The target is a DUF721 domain-containing protein from Bacteroidia, and the sequence used here may be just one domain of it. Its binding site is formed mainly by helices that mix hydrophobic and charged side chains, with some strand and loop at the margins.

Target sequence: MYRDDRNRYNNTKSLQEILSDIVDSPALSRGIKESRAIQAWPIVLGPSVARITTQVKFYKGVLYVNLNSSIIRSELLMHKTKIIESLNREAGGKVVYDLVIR

The starting design is a 77-residue minibinder that meets this site with two helices: HSLSLSQLKQIALTALEGVIDIIRSLAEEIEEAEDDPDAPERVQFLYRALDPAIRIARALIEIINKIEEEMEEEENQ

This is the structural model for those sequences.
Amino acid sequence: MYRDDRNRYNNTKSLQEILSDIVDSPALSRGIKESRAIQAWPIVLGPSVARITTQVKFYKGVLYVNLNSSIIRSELLMHKTKIIESLNREAGGKVVYDLVIR
Amino acid sequence: HSLSLSQLKQIALTALEGVIDIIRSLAEEIEEAEDDPDAPERVQFLYRALDPAIRIARALIEIINKIEEEMEEEENQ
């Protein structure tokens, strides 16, 4: 199909409206912030902790992380509240309500 | 001998069109995957791809708006 006669995407205003129709969903906005929270783990904790992290998952406001070190797990649990605050700052909103370190 | 403002706008519009198509496809896959209880990791992956695509689309829109503003200034001279 030729697309040179079509005005579907030829106007910035039309493209803005299409984008808004897709992304203004509250569910998509929340899912994006949850994804950001998962990605924030290595950023907040740094490369040494990231290297021993085997899994990061998010479910119903809780970030679940698995670590290969019981010593590091115990140390991070002592700073749980501060870690949650840093994760939410990186996510752009309060989406992490609890942190479970396994 | 650089690209004209009109040529730059067309390049950016083409890129924006492609990114919006990607965003639409990702949003459709998310809707389908959320109906499937066996695909929670797939949903997380799709959102991880969706976020930067939206950021790129918004940046392209801002660039195009600036090009259009400059084109209007040239037409008024």
């Amino acid at each position: 199909m030729y697309r040179d006669d079509r005005n579907r995407y030829n106007n910035t205003k039309s493209l803005q409206e299409i984008l808004s129709d897709i992304v203004d969903s509250p569910a998509l906005s929340r899912g994006i912030k949850e994804s950001r929270a998962i990605q924030a783990w290595p950023i907040v904790l740094g490369p040494s902790v990231a290297r021993i992290t085997t899994q990061v998952k998010f479910y119903k406001g809780v970030l679940y992380v698995n670590l290969n070190s019981s010593i590091i797990r115990s140390e991070l649990l002592m700073h749980k509240t501060k870690i949650i605050e840093s994760l939410n700052r990186e996510a752009g909103g309060k989406v992490v309500y609890d942190l479970v370190i396994r | 001998h650089s690209l004209s403002l009109s040529q730059l706008k067309q390049i950016a519009l083409t890129a924006l069109e492609g990114v919006i198509d990607i965003i639409r496809s990702l949003a459709e896959e998310i809707e389908e995957a959320e109906d499937d209880p066996d695909a929670p990791e797939r949903v997380q992956f799709l959102y991880r791809a969706l976020d930067p695509a939206i950021r790129i689309a918004r940046a392209l829109i801002e660039i195009i708006n600036k090009i259009e503003e400059e084109m209007e200034e040239e037409e008024n001279q």

Every structure and outcome here is computed, so any statement about binding is a prediction and not an experimental finding. Each round makes a substitution in the running best, initially the starting design, and is compared with it.

What happens with I23L, in the binder's first helix? The design ranks far worse. Ile23 rests against the target's Ile22, whereas the leucine version cannot be placed on the target with confidence. The two side chains are equally large and hydrophobic but branch at different points, so this position probably depends on shape. Isoleucine stays.

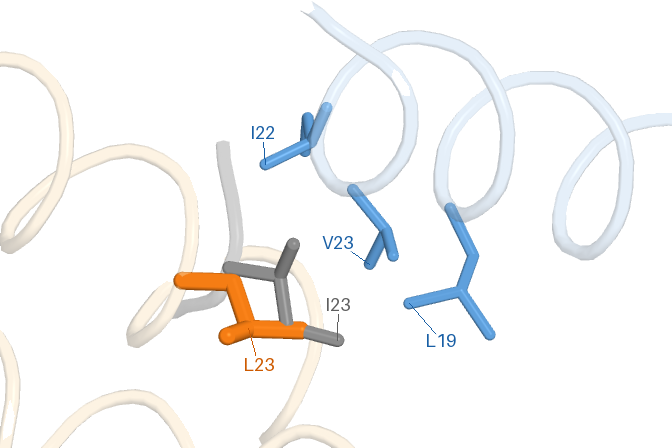
The I23L substitution beside target Leu19, Ile22 and Val23, with the old side chain in gray, the new one in orange and target residues in blue. In every panel, a dashed line is a polar contact in that particular model; the text goes by what most predictions agree on, which may be fewer bonds.

How does Y47L, in the second helix, fare? It scores far below the running best. Tyr47 lies against the target's Leu28, Gly31 and Ile32 and hydrogen bonds to the backbone of Ala27. With leucine, no reliable bound arrangement emerges. A glycine leaves room on a helix surface for a flat ring, and leucine plausibly fails to cover that space, besides lacking a hydroxyl. The round cannot separate these two losses, and tyrosine is retained.

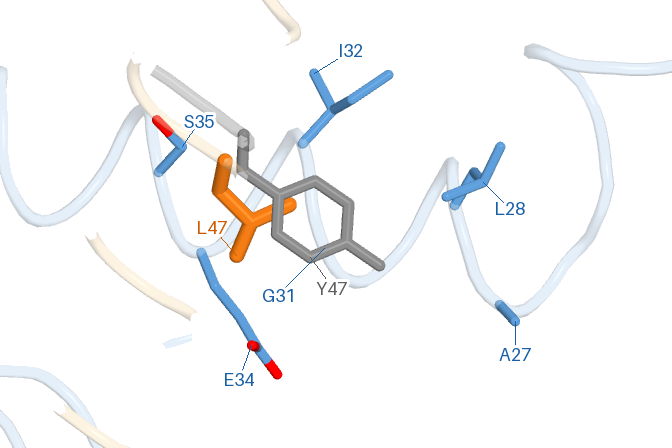
Y47L with target Ala27, Leu28, Gly31, Ile32, Glu34 and Ser35.

What does D51E, one turn further along, do? The modelled interaction gets weaker. Asp51 forms a salt bridge with the target's Arg36 and touches both Arg36 and Ile32. Glutamate keeps the bridge but leaves Ile32. Elsewhere, contact with target Leu28 passes from the binder's Ile30 to its Leu50, and binder Arg55 no longer sits near the like-charged Arg36. The longer acid seems to disturb the fit despite having the same charge, so aspartate remains.

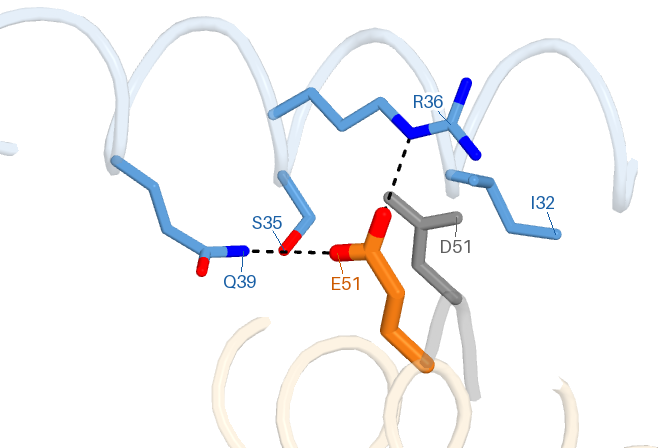
D51E with target Ile32, Ser35, Arg36 and Gln39.

Where does R24F, in the first helix, leave the design? It ranks worse. Arg24 only grazes the target's Ile18 and Ile22, and although phenylalanine might seem a natural partner for them, the resulting complex is too uncertain to interpret. Such slight starting contacts do little to explain the loss, and the substitution is dropped.

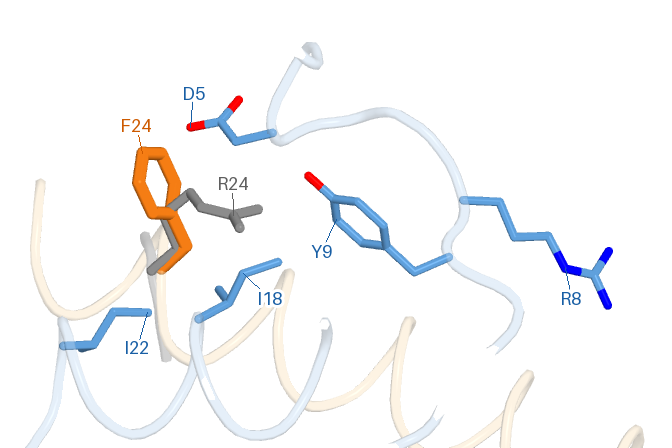
R24F with target Asp5, Arg8, Tyr9, Ile18 and Ile22.

What comes of E68V, toward the end of the second helix? The variant scores below the running best. Glu68 hydrogen bonds to the target's Thr12, while valine makes no consistent contact with the target. Valine is short and its side chain cannot accept a hydrogen bond, which likely accounts for the decline. Glutamate is kept.

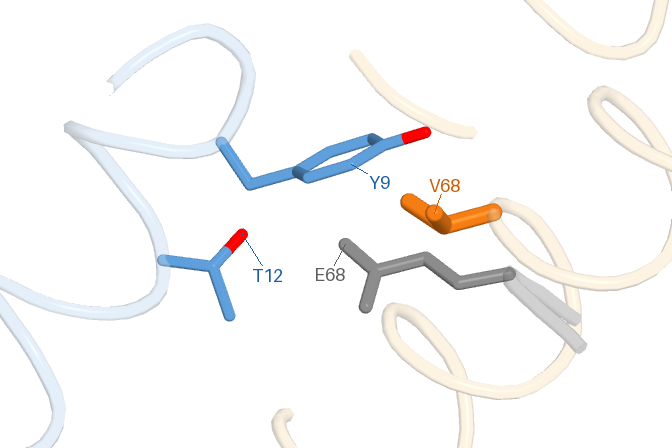
E68V with target Tyr9 and Thr12.

How does the first helix respond to I20L? The design ranks far worse. Ile20 sits against the target's Leu15, and with leucine in its place the binder's position becomes uncertain. As at position 23, moving a branch in the side chain is costly, which suggests a closely fitted hydrophobic surface. The running best is unchanged.

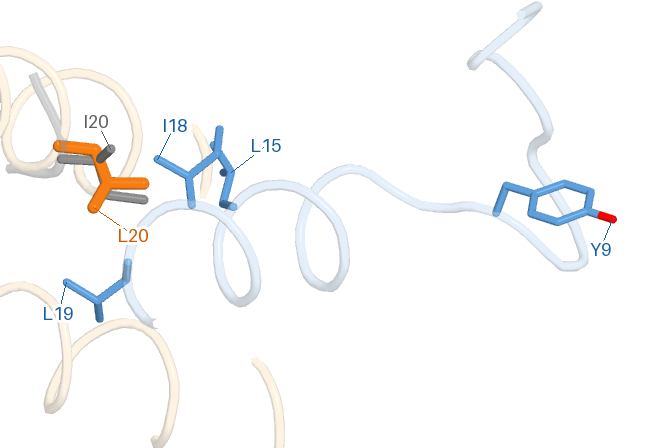
I20L with target Tyr9, Leu15, Ile18 and Leu19.

And what about I20W at the same position? This scores far below the running best as well. Ile20's contact with target Leu15 again gives way to a complex that cannot be modelled reliably. Since neither an isomer nor a large aromatic substitutes for it, isoleucine's compact shape, branched next to the backbone, appears to be what suits this spot. Ile20 stays.

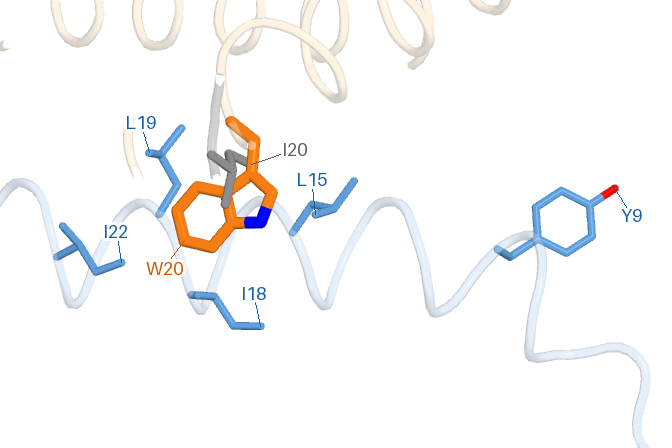
I20W with target Tyr9, Leu15, Ile18, Leu19 and Ile22.

What is the effect of I64L, in the second helix? The modelled interaction gets stronger, and this design becomes the running best. Both isoleucine and leucine lean on the target's Thr12, so the contacts do not explain the gain. Leucine generally favors helices more and may meet the threonine at a better angle. The same exchange can evidently go either way, depending on its surroundings.

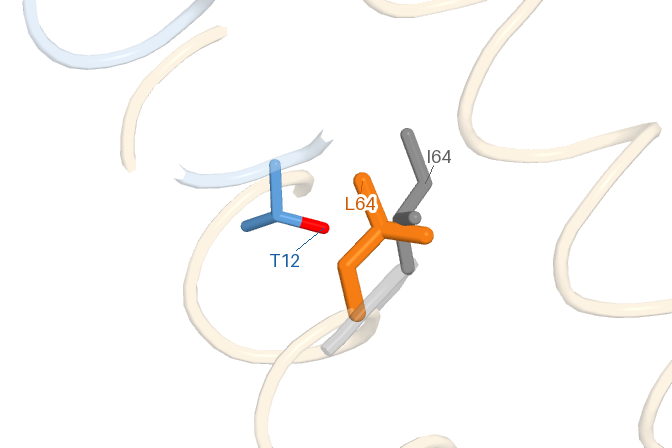
I64L with target Thr12.

How does R24F do now that the binder carries Leu64? It ranks worse than the new running best. This time the structure is interpretable: in place of arginine's glancing contact with target Ile18 and Ile22, the ring settles against Ile22. That added hydrophobic contact brings no net benefit. Arginine's charge or flexibility may matter more, which would fit both attempts, and it is retained.

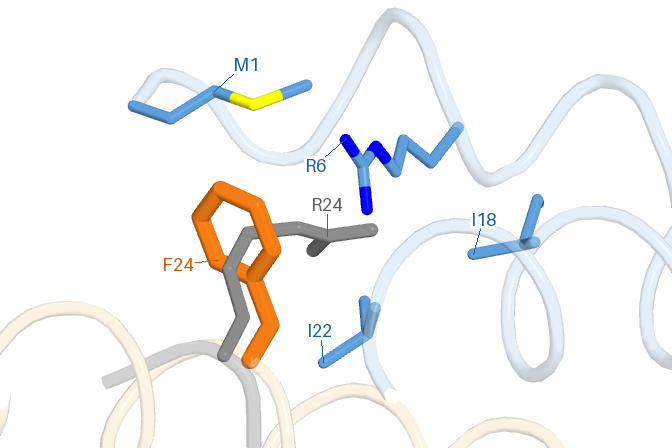
R24F in the Leu64 design, with target Met1, Arg6, Ile18 and Ile22.

What follows from R48N, in the second helix? The design scores below the running best. Arg48 lies along the target's Gln39. Asparagine keeps that contact and adds side-chain hydrogen bonds to target Ser35 and Gln39. These may not make up for the lost length or positive charge, particularly as exposed polar groups can bond to water anyway. Arginine stays.

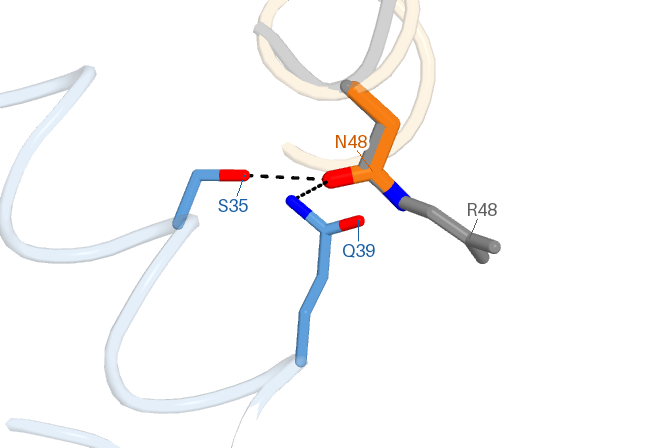
R48N with target Ser35 and Gln39.

How does Q44M, a turn earlier, compare? It ranks better and is carried forward. Gln44 touches the target's Ile38, while methionine spreads across Glu34, Ser35 and Ile38. The binder's Glu41 also gains a salt bridge with target Lys57. A flexible nonpolar chain probably suits Ile38 better than an amide does, though the new bridge may contribute too.

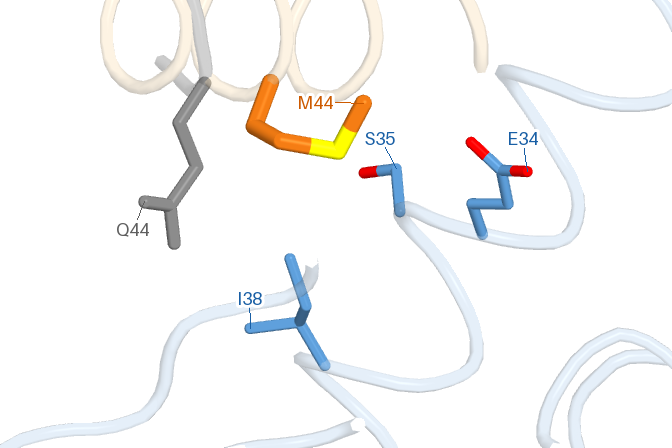
Q44M with target Glu34, Ser35 and Ile38.

What does P40N do, early in the second helix? The variant scores above the running best and replaces it. Pro40 has no lasting contact with the target, whereas asparagine hydrogen bonds to the backbone of target Phe58. Backbone groups along a strand can offer well-positioned partners for a short amide, so this bond is a likely source of the gain.

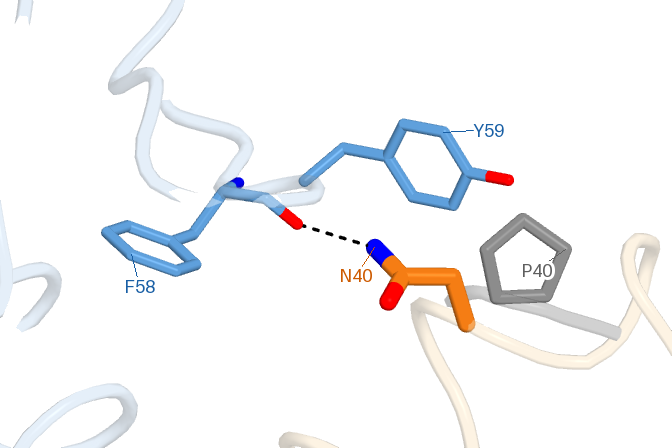
P40N with target Phe58 and Tyr59.

Where does N65Y, beside Leu64, rank? It comes out about level with the running best. Asn65 just brushes the target's Thr12, while tyrosine makes fuller contact with it and hydrogen bonds to target Gln16. The extra contacts give no clear advantage, perhaps because fixing a large side chain in place has its own cost. The substitution is not adopted.

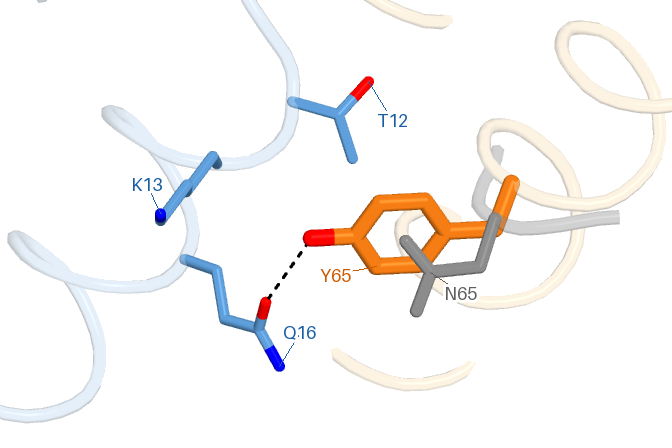
N65Y with target Thr12, Lys13 and Gln16.

What happens when E41D shortens an acid in the second helix? The modelled interaction is essentially unchanged. Glutamate and aspartate each touch the target's Lys57 and form a salt bridge with it. A flexible lysine can presumably adjust to either length, in contrast to the more particular fit at position 51. The running best keeps Glu41.

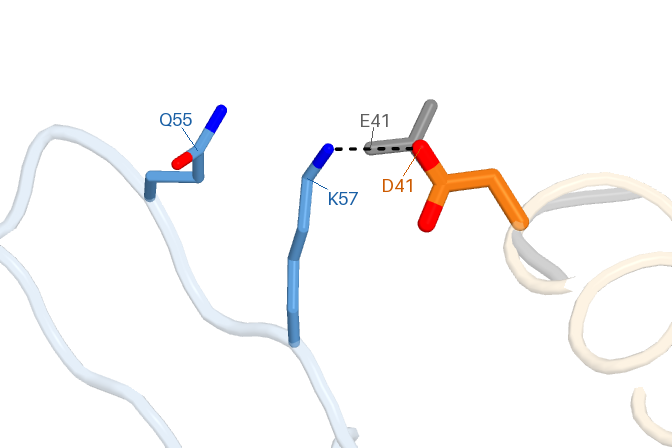
E41D with target Gln55 and Lys57.

How does E17R, a charge reversal in the first helix, turn out? It scores about the same. In the running best Glu17 lies against the target's Leu15, and arginine does likewise. The contact probably uses the hydrocarbon stem that both side chains have, leaving the charge unimportant. Glutamate remains.

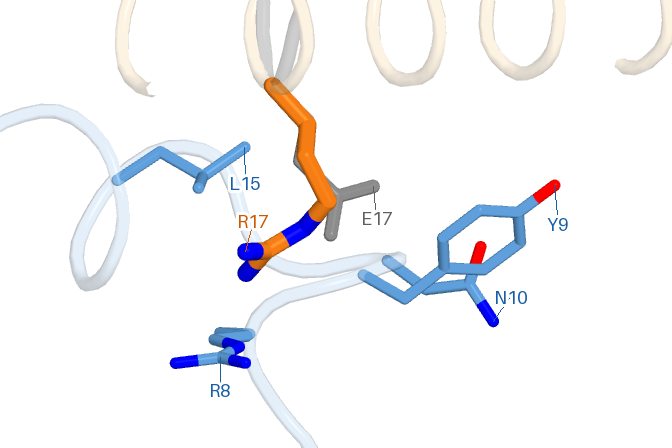
E17R with target Arg8, Tyr9, Asn10 and Leu15.

What does R48K change in the second helix? Very little: it ranks about even with the running best. Arg48 by now hydrogen bonds through its own backbone to the target's Ser35 while lying along Gln39, and lysine preserves both interactions. Together with the asparagine result, this suggests that a long, positively charged side chain suits the position. Arginine is kept.

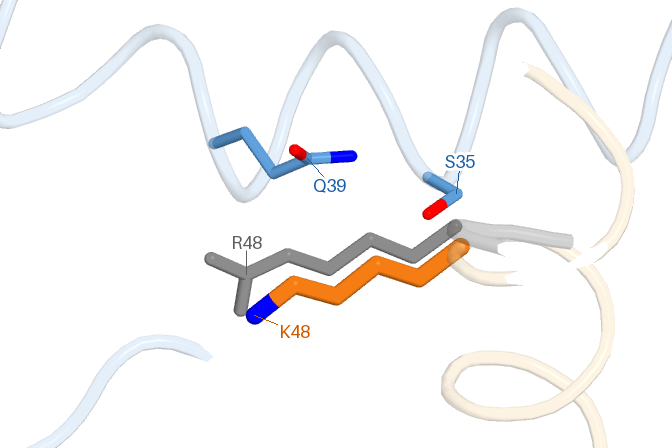
R48K with target Ser35 and Gln39.

The best design overall carries I64L, Q44M and P40N. It ranks far better than the starting design, and its interface is predicted with confidence.

Final sequence: HSLSLSQLKQIALTALEGVIDIIRSLAEEIEEAEDDPDANERVMFLYRALDPAIRIARALIEILNKIEEEMEEEENQ

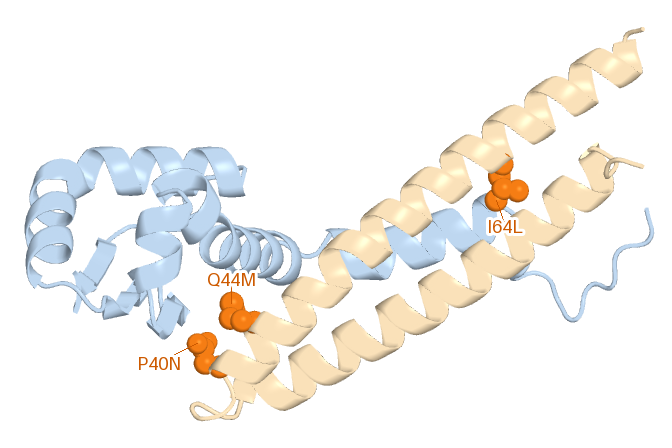
The whole final complex, with the target in pale blue, the binder in pale orange and the side chains that differ from the start as orange spheres.

The predictions favor a binder that fits the target's hydrophobic helical surface closely. Binder positions 20 and 23 do best with isoleucine, facing target Leu15, Leu19 and Ile22, and position 47 with tyrosine, covering Leu28, Gly31 and Ile32. Around these, the favored choices are methionine at 44 against target Ile38 and leucine at 64 against target Thr12.

Among polar contacts, the predictions favor asparagine at binder position 40 for the target's Phe58 backbone, aspartate at 51 for Arg36 and glutamate at 68 for Thr12. Position 48 accepts arginine or lysine, 41 either acid, 17 glutamate or arginine, and 65 asparagine or tyrosine.

The changes to avoid are leucine at binder positions 20, 23 or 47, tryptophan at 20, phenylalanine in place of Arg24, asparagine at 48, a longer acid at 51 and valine at 68. On this target, an extra contact or hydrogen bond does not by itself ensure stronger predicted binding, and the side chain's shape and reach need to suit its position.